Changing a nanobody's interface with a streptococcal glycosyl transferase

The starting design is a nanobody (VHH) that sits against a helix and the neighboring strands of a family 8 glycosyl transferase from Streptococcus. All structures and outcomes here come from computation, and none from measurement.

Target sequence, possibly one domain of the protein: MEHLEFLIKALPDVHFHILAHTTFASQVVDLQRYLNVTIYPGFNRYNFENVLSKVDFYLDINHFNEIMNITQEIHNLGKPIFAFDNTSKDPTGGSQIFSSQTPETMVVAIKAYLNSLDK

Starting nanobody: QVQLQESGGGLVQAGGSLRLSCAASGRPFSKVVMAWFRQTPGKEREFVAAIFSKEKSPLYADSVKGRLTISRGNAKNTVSLQMNVLKPDDTAVYYCAALDVSRFQLIFYWGQGTQVTVSS

A model of the two together, with the target as the first chain:
Amino acid sequence: MEHLEFLIKALPDVHFHILAHTTFASQVVDLQRYLNVTIYPGFNRYNFENVLSKVDFYLDINHFNEIMNITQEIHNLGKPIFAFDNTSKDPTGGSQIFSSQTPETMVVAIKAYLNSLDK
Amino acid sequence: QVQLQESGGGLVQAGGSLRLSCAASGRPFSKVVMAWFRQTPGKEREFVAAIFSKEKSPLYADSVKGRLTISRGNAKNTVSLQMNVLKPDDTAVYYCAALDVSRFQLIFYWGQGTQVTVSS
């Protein structure tokens, strides 16, 4: 996953939900040491729908193909998608695309979005 | 649409100080986040600092914490970067950025940049 640990460290007030149906790499498993990370082993439809109902945005930062049409599901909920230029899979073109060379720009945009939700 | 104008760059000796300013003009933002980035030749544009609306603390890159301070000016959509204890490694073009945040769009606007040169 592109820049995942950097994003976790830079966004301590954001809770990261990590879902995969494949074997976890050791570097992904190690992210459980962060208090703002939940890893969902044995990815299934129940976990997907439960997490989807709770999230404020989606990070399209995985190099693998999209699972369960997640970009369309997130768009249907009216929530933003943040992606890197080398990981974006959104066929609608509605994602916010950032250079993978400057991940800090994505952090600023995420914080700006979350700030806009506070009334 | 949005114009960003940086000022305050220049030449300064190591250990010295500079204050950069940036003003956004054009259509008003409903919510405005302002930031500073910097770039040296042959390197990627690097995040420096961002200031958010309301009671949110500013965000700083680790390399500048304690030396650089971002603040909002009294003028609408104005931000400053106070740069203290400058090092030769701080030499770069400093870019102001503004984010127009709406329900459907996050748009970055960039200034033309202002050169900061720190001599040893």
């Amino acid at each position: 996953m592109e820049h995942l640990e950097f994003l976790i460290k830079a966004l301590p007030d954001v809770h990261f939900h990590i879902l995969a149906h494949t074997t976890f790499a050791s570097q992904v498993v190690d992210l459980q040491r962060y208090l703002n990370v939940t890893i969902y082993p044995g990815f299934n439809r129940y976990n997907f729908e439960n997490v989807l109902s709770k999230v404020d945005f989606y990070l399209d930062i995985n190099h693998f193909n999209e699972i369960m049409n997640i970009t369309q599901e997130i768009h249907n909920l009216g929530k933003p998608i943040f992606a890197f230029d080398n990981t974006s899979k959104d066929p609608t073109g509605g994602s916010q695309i950032f250079s993978s060379q400057t991940p800090e720009t994505m952090v600023v945009a995420i914080k700006a979005y979350l700030n806009s939700l506070d009334k | 649409q949005v114009q960003l104008q940086e000022s305050g760059g220049g030449l300064v000796q190591a250990g010295g100080s500079l204050r950069l300013s940036c003003a956004a003009s054009g259509r008003p933002f409903s919510k405005v986040v302002m930031a500073w980035f910097r770039q040296t030749p042959g390197k990627e544009r690097e995040f420096v600092a961002a200031i958010f609306s309301k009671e949110k603390s500013p965000l700083y890159a680790d390399s500048v914490k304690g030396r650089l301070t971002i603040s909002r000016g009294n003028a609408k959509n104005t931000v400053s970067l106070q740069m203290n204890v400058l090092k030769p490694d701080d030499t770069a073009v400093y870019y102001c950025a503004a984010l127009d945040v709406s329900r459907f769009q996050l748009i970055f606007y960039w200034g033309q940049g202002t050169q900061v040169t720190v001599s040893s």

Numbering is sequential along each chain and follows no antibody scheme. The binder's framework residues Phe37 and Phe47 cover one end of the target helix, at Glu104, Thr105 and Val108. Its binding loops, CDR1 to CDR3, follow the helix to target Ser116, and CDR3 also reaches the target's strand residues Phe82, Gln96 and Phe98. Each candidate changes the working design, meaning the best binder so far, and its changes are kept only if they improve on it.

The first candidate, F52W with F108V, is a poorer predicted binder. In the starting design, Phe52 of CDR2 rests on target Lys111 and Ala112, and Phe108 of CDR3 on target Phe98 and Thr105. With one ring enlarged and the other removed, the model finds no reliable placement, and either change could be responsible.

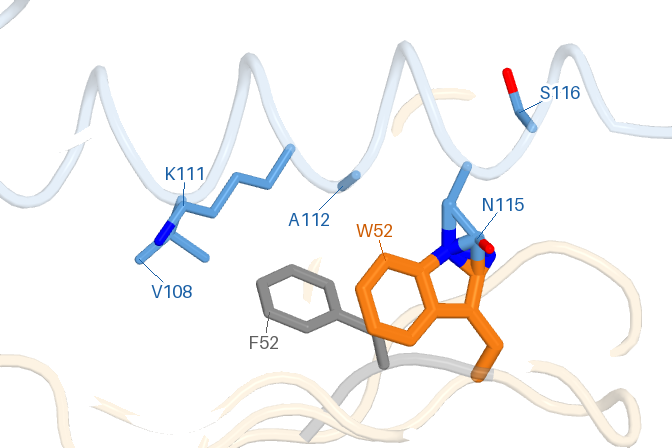
F52W near target Val108, Lys111, Ala112 and Asn115, with the old side chain in gray, the new one in orange and target residues in blue. Each close-up shows one of several predicted models, with close polar atoms joined by dashes; some don't hold up in repeat predictions, and the text doesn't count them.

K31R with L99Y is computed to be unfavorable. Lys31 of CDR1 hydrogen-bonds to the backbone of target Ser116, while Leu99 of CDR3 lies against target Val108 and Ala109. Arginine preserves the charge, but tyrosine may be too bulky or polar for that nonpolar patch. The new pose is too uncertain to tell.

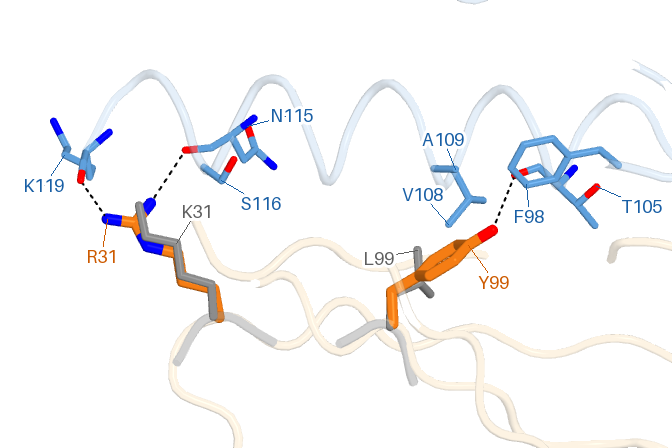
L99Y and K31R, with target residues including Val108, Ala109 and Ser116.

Pairing V32E with F104P is predicted to boost binding. Val32 in CDR1 has no consistent partner, whereas Glu32 lies against target Ala112 and Asn115 and hydrogen-bonds to the latter. Binder Lys54 gains a hydrogen bond to the backbone of that asparagine, while binder Lys31 lets go of target Ser116. CDR3 position 104 only grazes target Gln96 before and after. The contacts point to the glutamate, a good hydrogen-bond acceptor, although proline could also help by stiffening its loop. Both changes enter the working design.

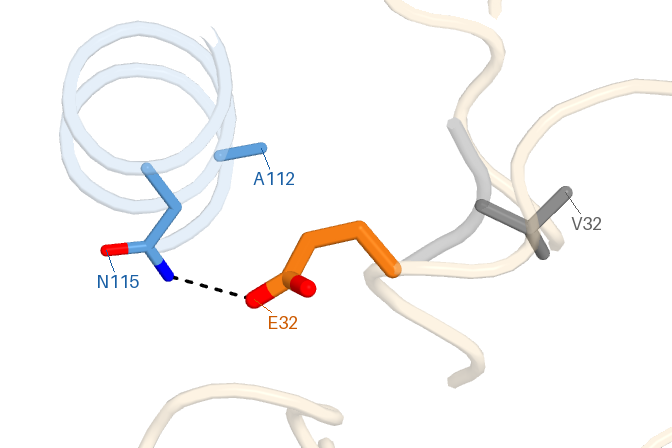
V32E beside target Ala112 and Asn115.

With E32Q, the nanobody is less likely to bind, by the model. Glutamine is about the size of glutamate, yet it keeps no stable contact with target Ala112 or Asn115, and the hydrogen bond from binder Lys54 disappears too. This single change suggests that the charged carboxylate matters here, and that side-chain length alone is not enough.

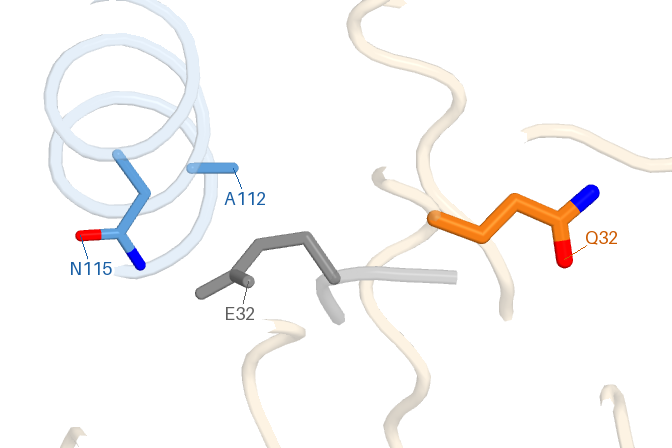
E32Q beside target Ala112 and Asn115.

The candidate carrying V33Y and L106H is a much poorer predicted binder. Val33 of CDR1 sits on target Val108 and Ala112, and Leu106 of CDR3 fits among target Phe82, Gln96 and Ala109. No dependable pose remains afterward. Tyrosine may crowd the helix, and histidine may be too polar for a largely hydrophobic site.

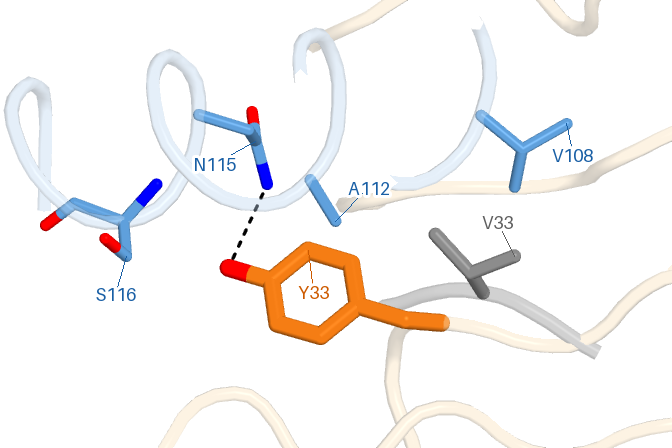
V33Y with target Val108, Ala112, Asn115 and Ser116.

K54Y together with F108L is predicted to diminish binding sharply. Lys54 in CDR2 contacts target Asn115 and bonds to its backbone, while binder Phe108 meets target Phe98 and Thr105. The model cannot settle on a complex for this candidate. Losing either the flexible lysine or the contact between aromatic rings could explain that.

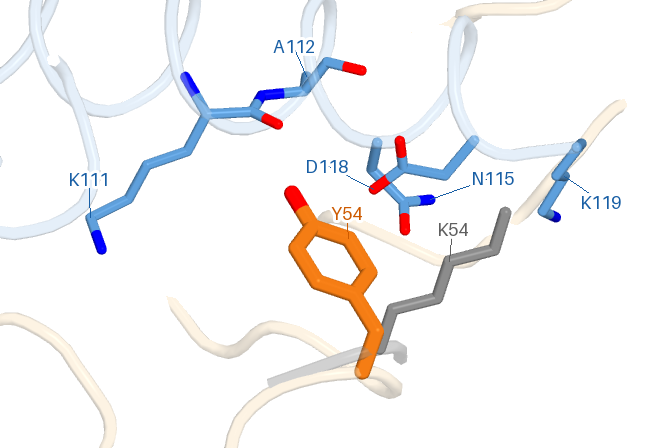
K54Y with target Lys111, Ala112, Asn115, Asp118 and Lys119.

Two CDR3 changes, L99F and V101T, are computed to be strongly unfavorable. In the working design, Leu99 touches target Ala109 and Ala112, and Val101 touches target Ala112 and Ser116. Such small residues let the loop approach the helix closely, so a rigid ring or a buried hydroxyl might fit badly, though there is no trustworthy pose to show it.

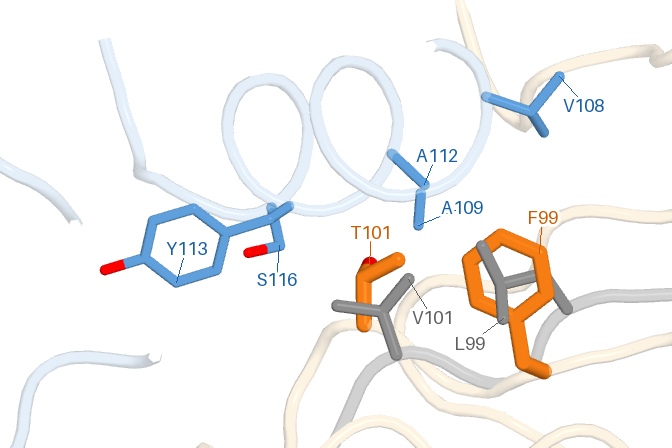
L99F and V101T along target Val108, Ala109, Ala112, Tyr113 and Ser116.

Combining V33F and L59V makes the nanobody far less likely to bind, by the model. Binder Val33 faces target Val108 and Ala112, and Leu59 of CDR2 reaches target Val107. The new contacts are uncertain. A second setback with a ring at position 33 hints at limited room, but shortening the leucine may also cost something.

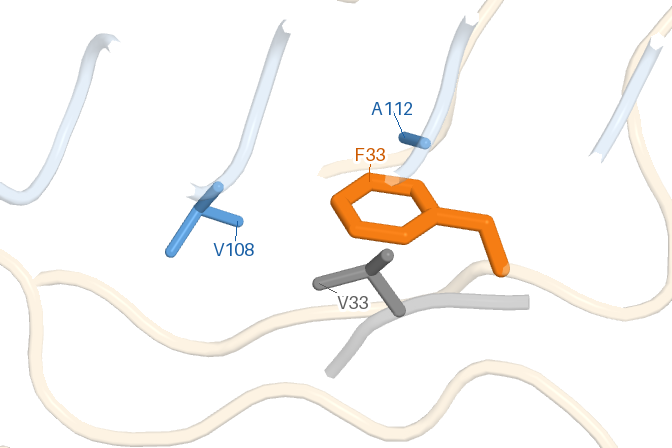
V33F opposite target Val108 and Ala112.

L99Y, now with F108P, is predicted to diminish binding. Binder position 99 trades target Ala109 and Ala112 for Val108, and binder Pro108 fails to hold the phenylalanine's contacts with target Phe98 and Thr105. Hydrogen bonds also vanish from binder Glu32 and Lys54 to target Asn115, and from framework Glu44 to target Ser99. Such scattered losses suggest that altered CDR3 packing shifts the whole nanobody.

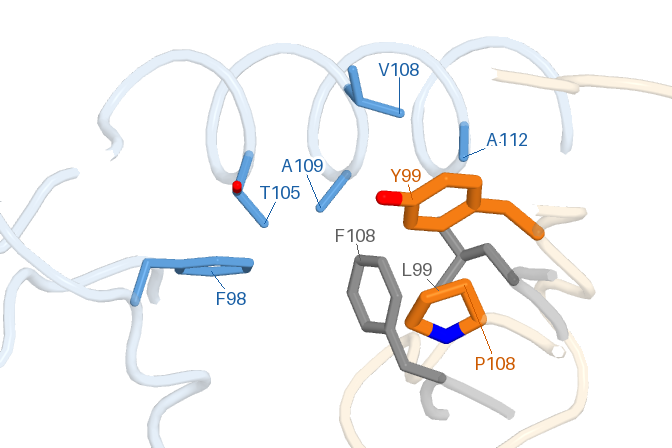
L99Y and F108P with target Phe98, Thr105, Val108, Ala109 and Ala112.

F52H plus Q105S gives a far poorer predicted binder. Phe52 in the working design leans on target Val108 and Lys111, whereas Gln105 of CDR3 merely brushes target Gln96. The candidate cannot be placed with confidence. Histidine may be the cause, since its smaller, polar ring would cover a hydrophobic surface less well.

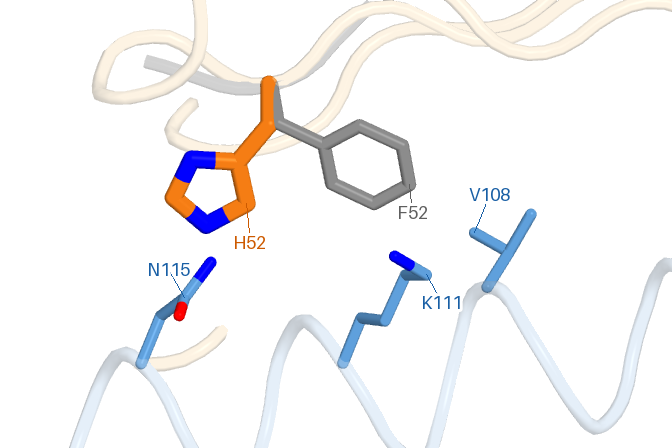
F52H, laid onto the working design's pose, with target Val108, Lys111 and Asn115.

F52L by itself is computed to be highly unfavorable. The binder gives up the ring that covers target Val108 and Lys111, and no well-defined complex emerges. Leucine is hydrophobic too, so the site appears to need the particular size and flat shape of phenylalanine.

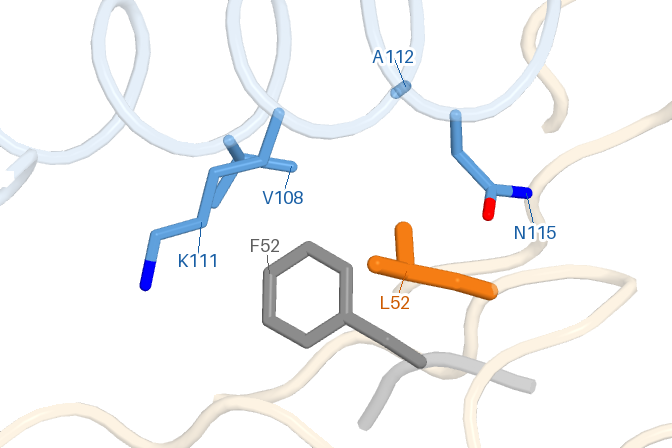
F52L with target Val108, Lys111, Ala112 and Asn115.

A candidate with E55D and Q105R is less likely to bind, by the model. Glu55 in CDR2 forms a salt bridge with target Lys111, which the shorter aspartate loses. Binder Arg105, like the glutamine before it, hardly meets target Gln96. The backbone of binder Leu106 gains a hydrogen bond to that residue, but binder Glu32 and Lys54 lose theirs to target Asn115. The losses seem to outweigh the gain.

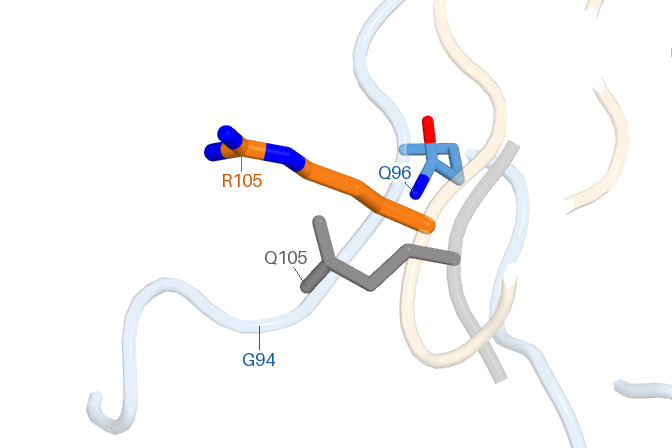
Q105R near target Gly94 and Gln96.

F52L, this time with K54N, is a much poorer predicted binder. The two CDR2 changes remove the ring over target Val108 and Lys111 and the lysine that reaches the backbone of target Asn115, leaving the pose unresolved. Since F52L alone is already very costly, this says little about asparagine at position 54.

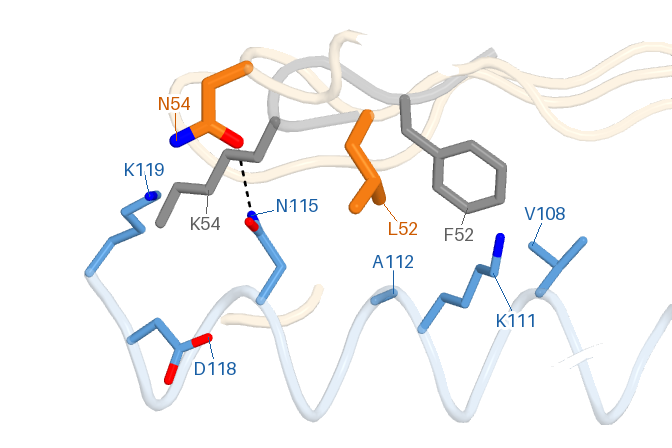
F52L and K54N, with target residues including Val108, Lys111 and Asn115.

L106I is predicted to boost binding greatly. Ile106 of CDR3 keeps the leucine's contacts with target Phe82 and Ala109, adds target Tyr113, and hydrogen-bonds through its backbone to target Gln96. Branching closer to the backbone may suit both this hydrophobic site and an extended loop shape. Elsewhere, binder Ser53 gains hydrogen bonds to target Asn115 as binder Glu32 releases it, binder Lys56 forms a salt bridge with target Asp118, and binder Phe52 leaves target Val108. The change joins the working design.

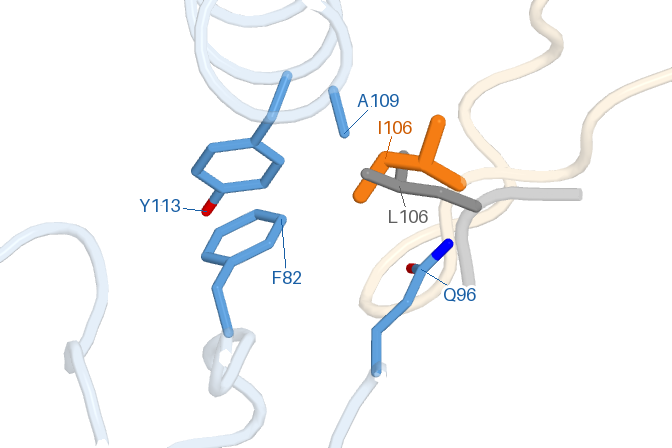
L106I among target Phe82, Gln96, Ala109 and Tyr113.

V33A with I106V is computed to be favorable. Binder Val106, branched like isoleucine, retains target Phe82, Ala109 and Tyr113 and the backbone bond to target Gln96. Binder Ala33 only skims target Ala112, where valine sat firmly. Binder Glu32 now meets that alanine and again hydrogen-bonds to target Asn115, so the smaller side chains may let CDR1 settle closer. In exchange, the binder loses the Lys56 salt bridge, the backbone bond from its Ser53, and the contact of its Val101 with target Ala112. Both changes are kept, and their effects cannot be separated.

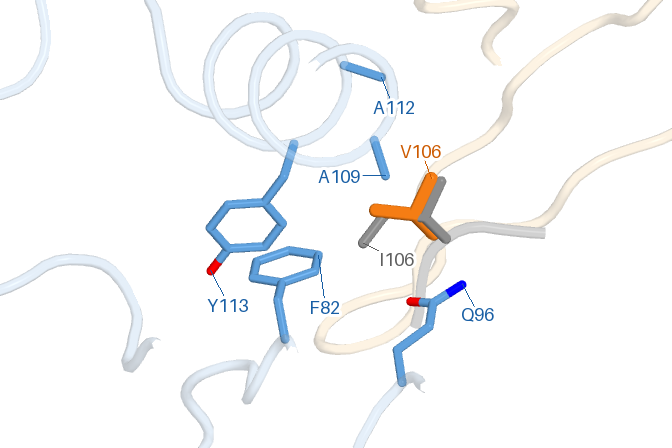
I106V among target Phe82, Gln96, Ala109, Ala112 and Tyr113.

E55D on its own is computed to be roughly neutral. Binder Glu55 pairs with target Lys111 but also lies near the like charge of target Asp13. Aspartate only grazes target Lys111 and Asn115, and binder Glu32 loses some packing against that asparagine. Relief from repulsion may offset the missing salt bridge. The working design keeps its glutamate.

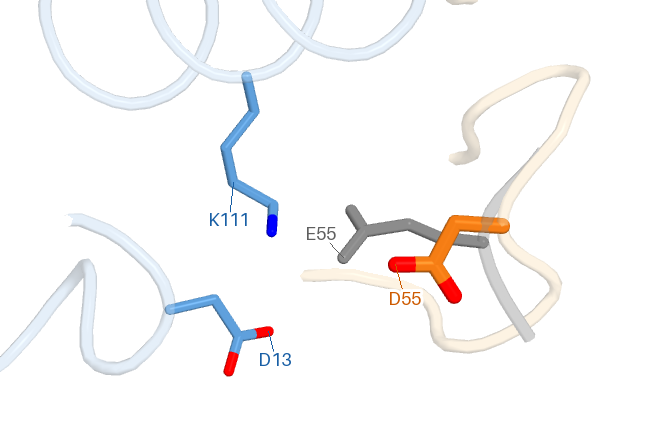
E55D near target Asp13 and Lys111.

The best design overall carries V32E, V33A, F104P and L106V. It is a far better predicted binder than the starting nanobody, and its interface is modelled with confidence.

Final nanobody: QVQLQESGGGLVQAGGSLRLSCAASGRPFSKEAMAWFRQTPGKEREFVAAIFSKEKSPLYADSVKGRLTISRGNAKNTVSLQMNVLKPDDTAVYYCAALDVSRPQVIFYWGQGTQVTVSS

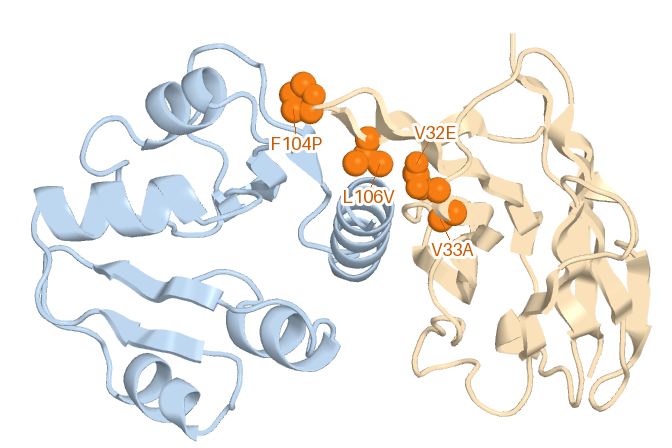
The whole final complex, with the target in pale blue, the binder in pale orange and the side chains that differ from the start as orange spheres.

Against this target, the predictions favor close hydrophobic packing along the helix and its neighboring strands. Binder position 106 does best with valine or isoleucine against target Phe82, Ala109 and Tyr113, with its backbone bonded to target Gln96. Phenylalanine is preferred at binder position 52, over target Lys111 and Ala112. Binder Leu99, Val101 and Phe108 also seem worth keeping, though they are only ever changed in pairs, and framework Phe37 and Phe47 complete the nonpolar surface.

The predictions also favor hydrogen bonds around target Asn115, supplied by a glutamate at binder position 32 together with binder Ser53 and Lys54. Binder position 33 appears best kept small, and position 55 accepts either acidic residue in the final design. The clearest things to avoid are glutamine at 32 and leucine at 52. On the weaker evidence of paired changes, the model also disfavors aromatic rings at 33, 54 or 99, other rings at 52, histidine at 106, and loss of the phenylalanine at 108.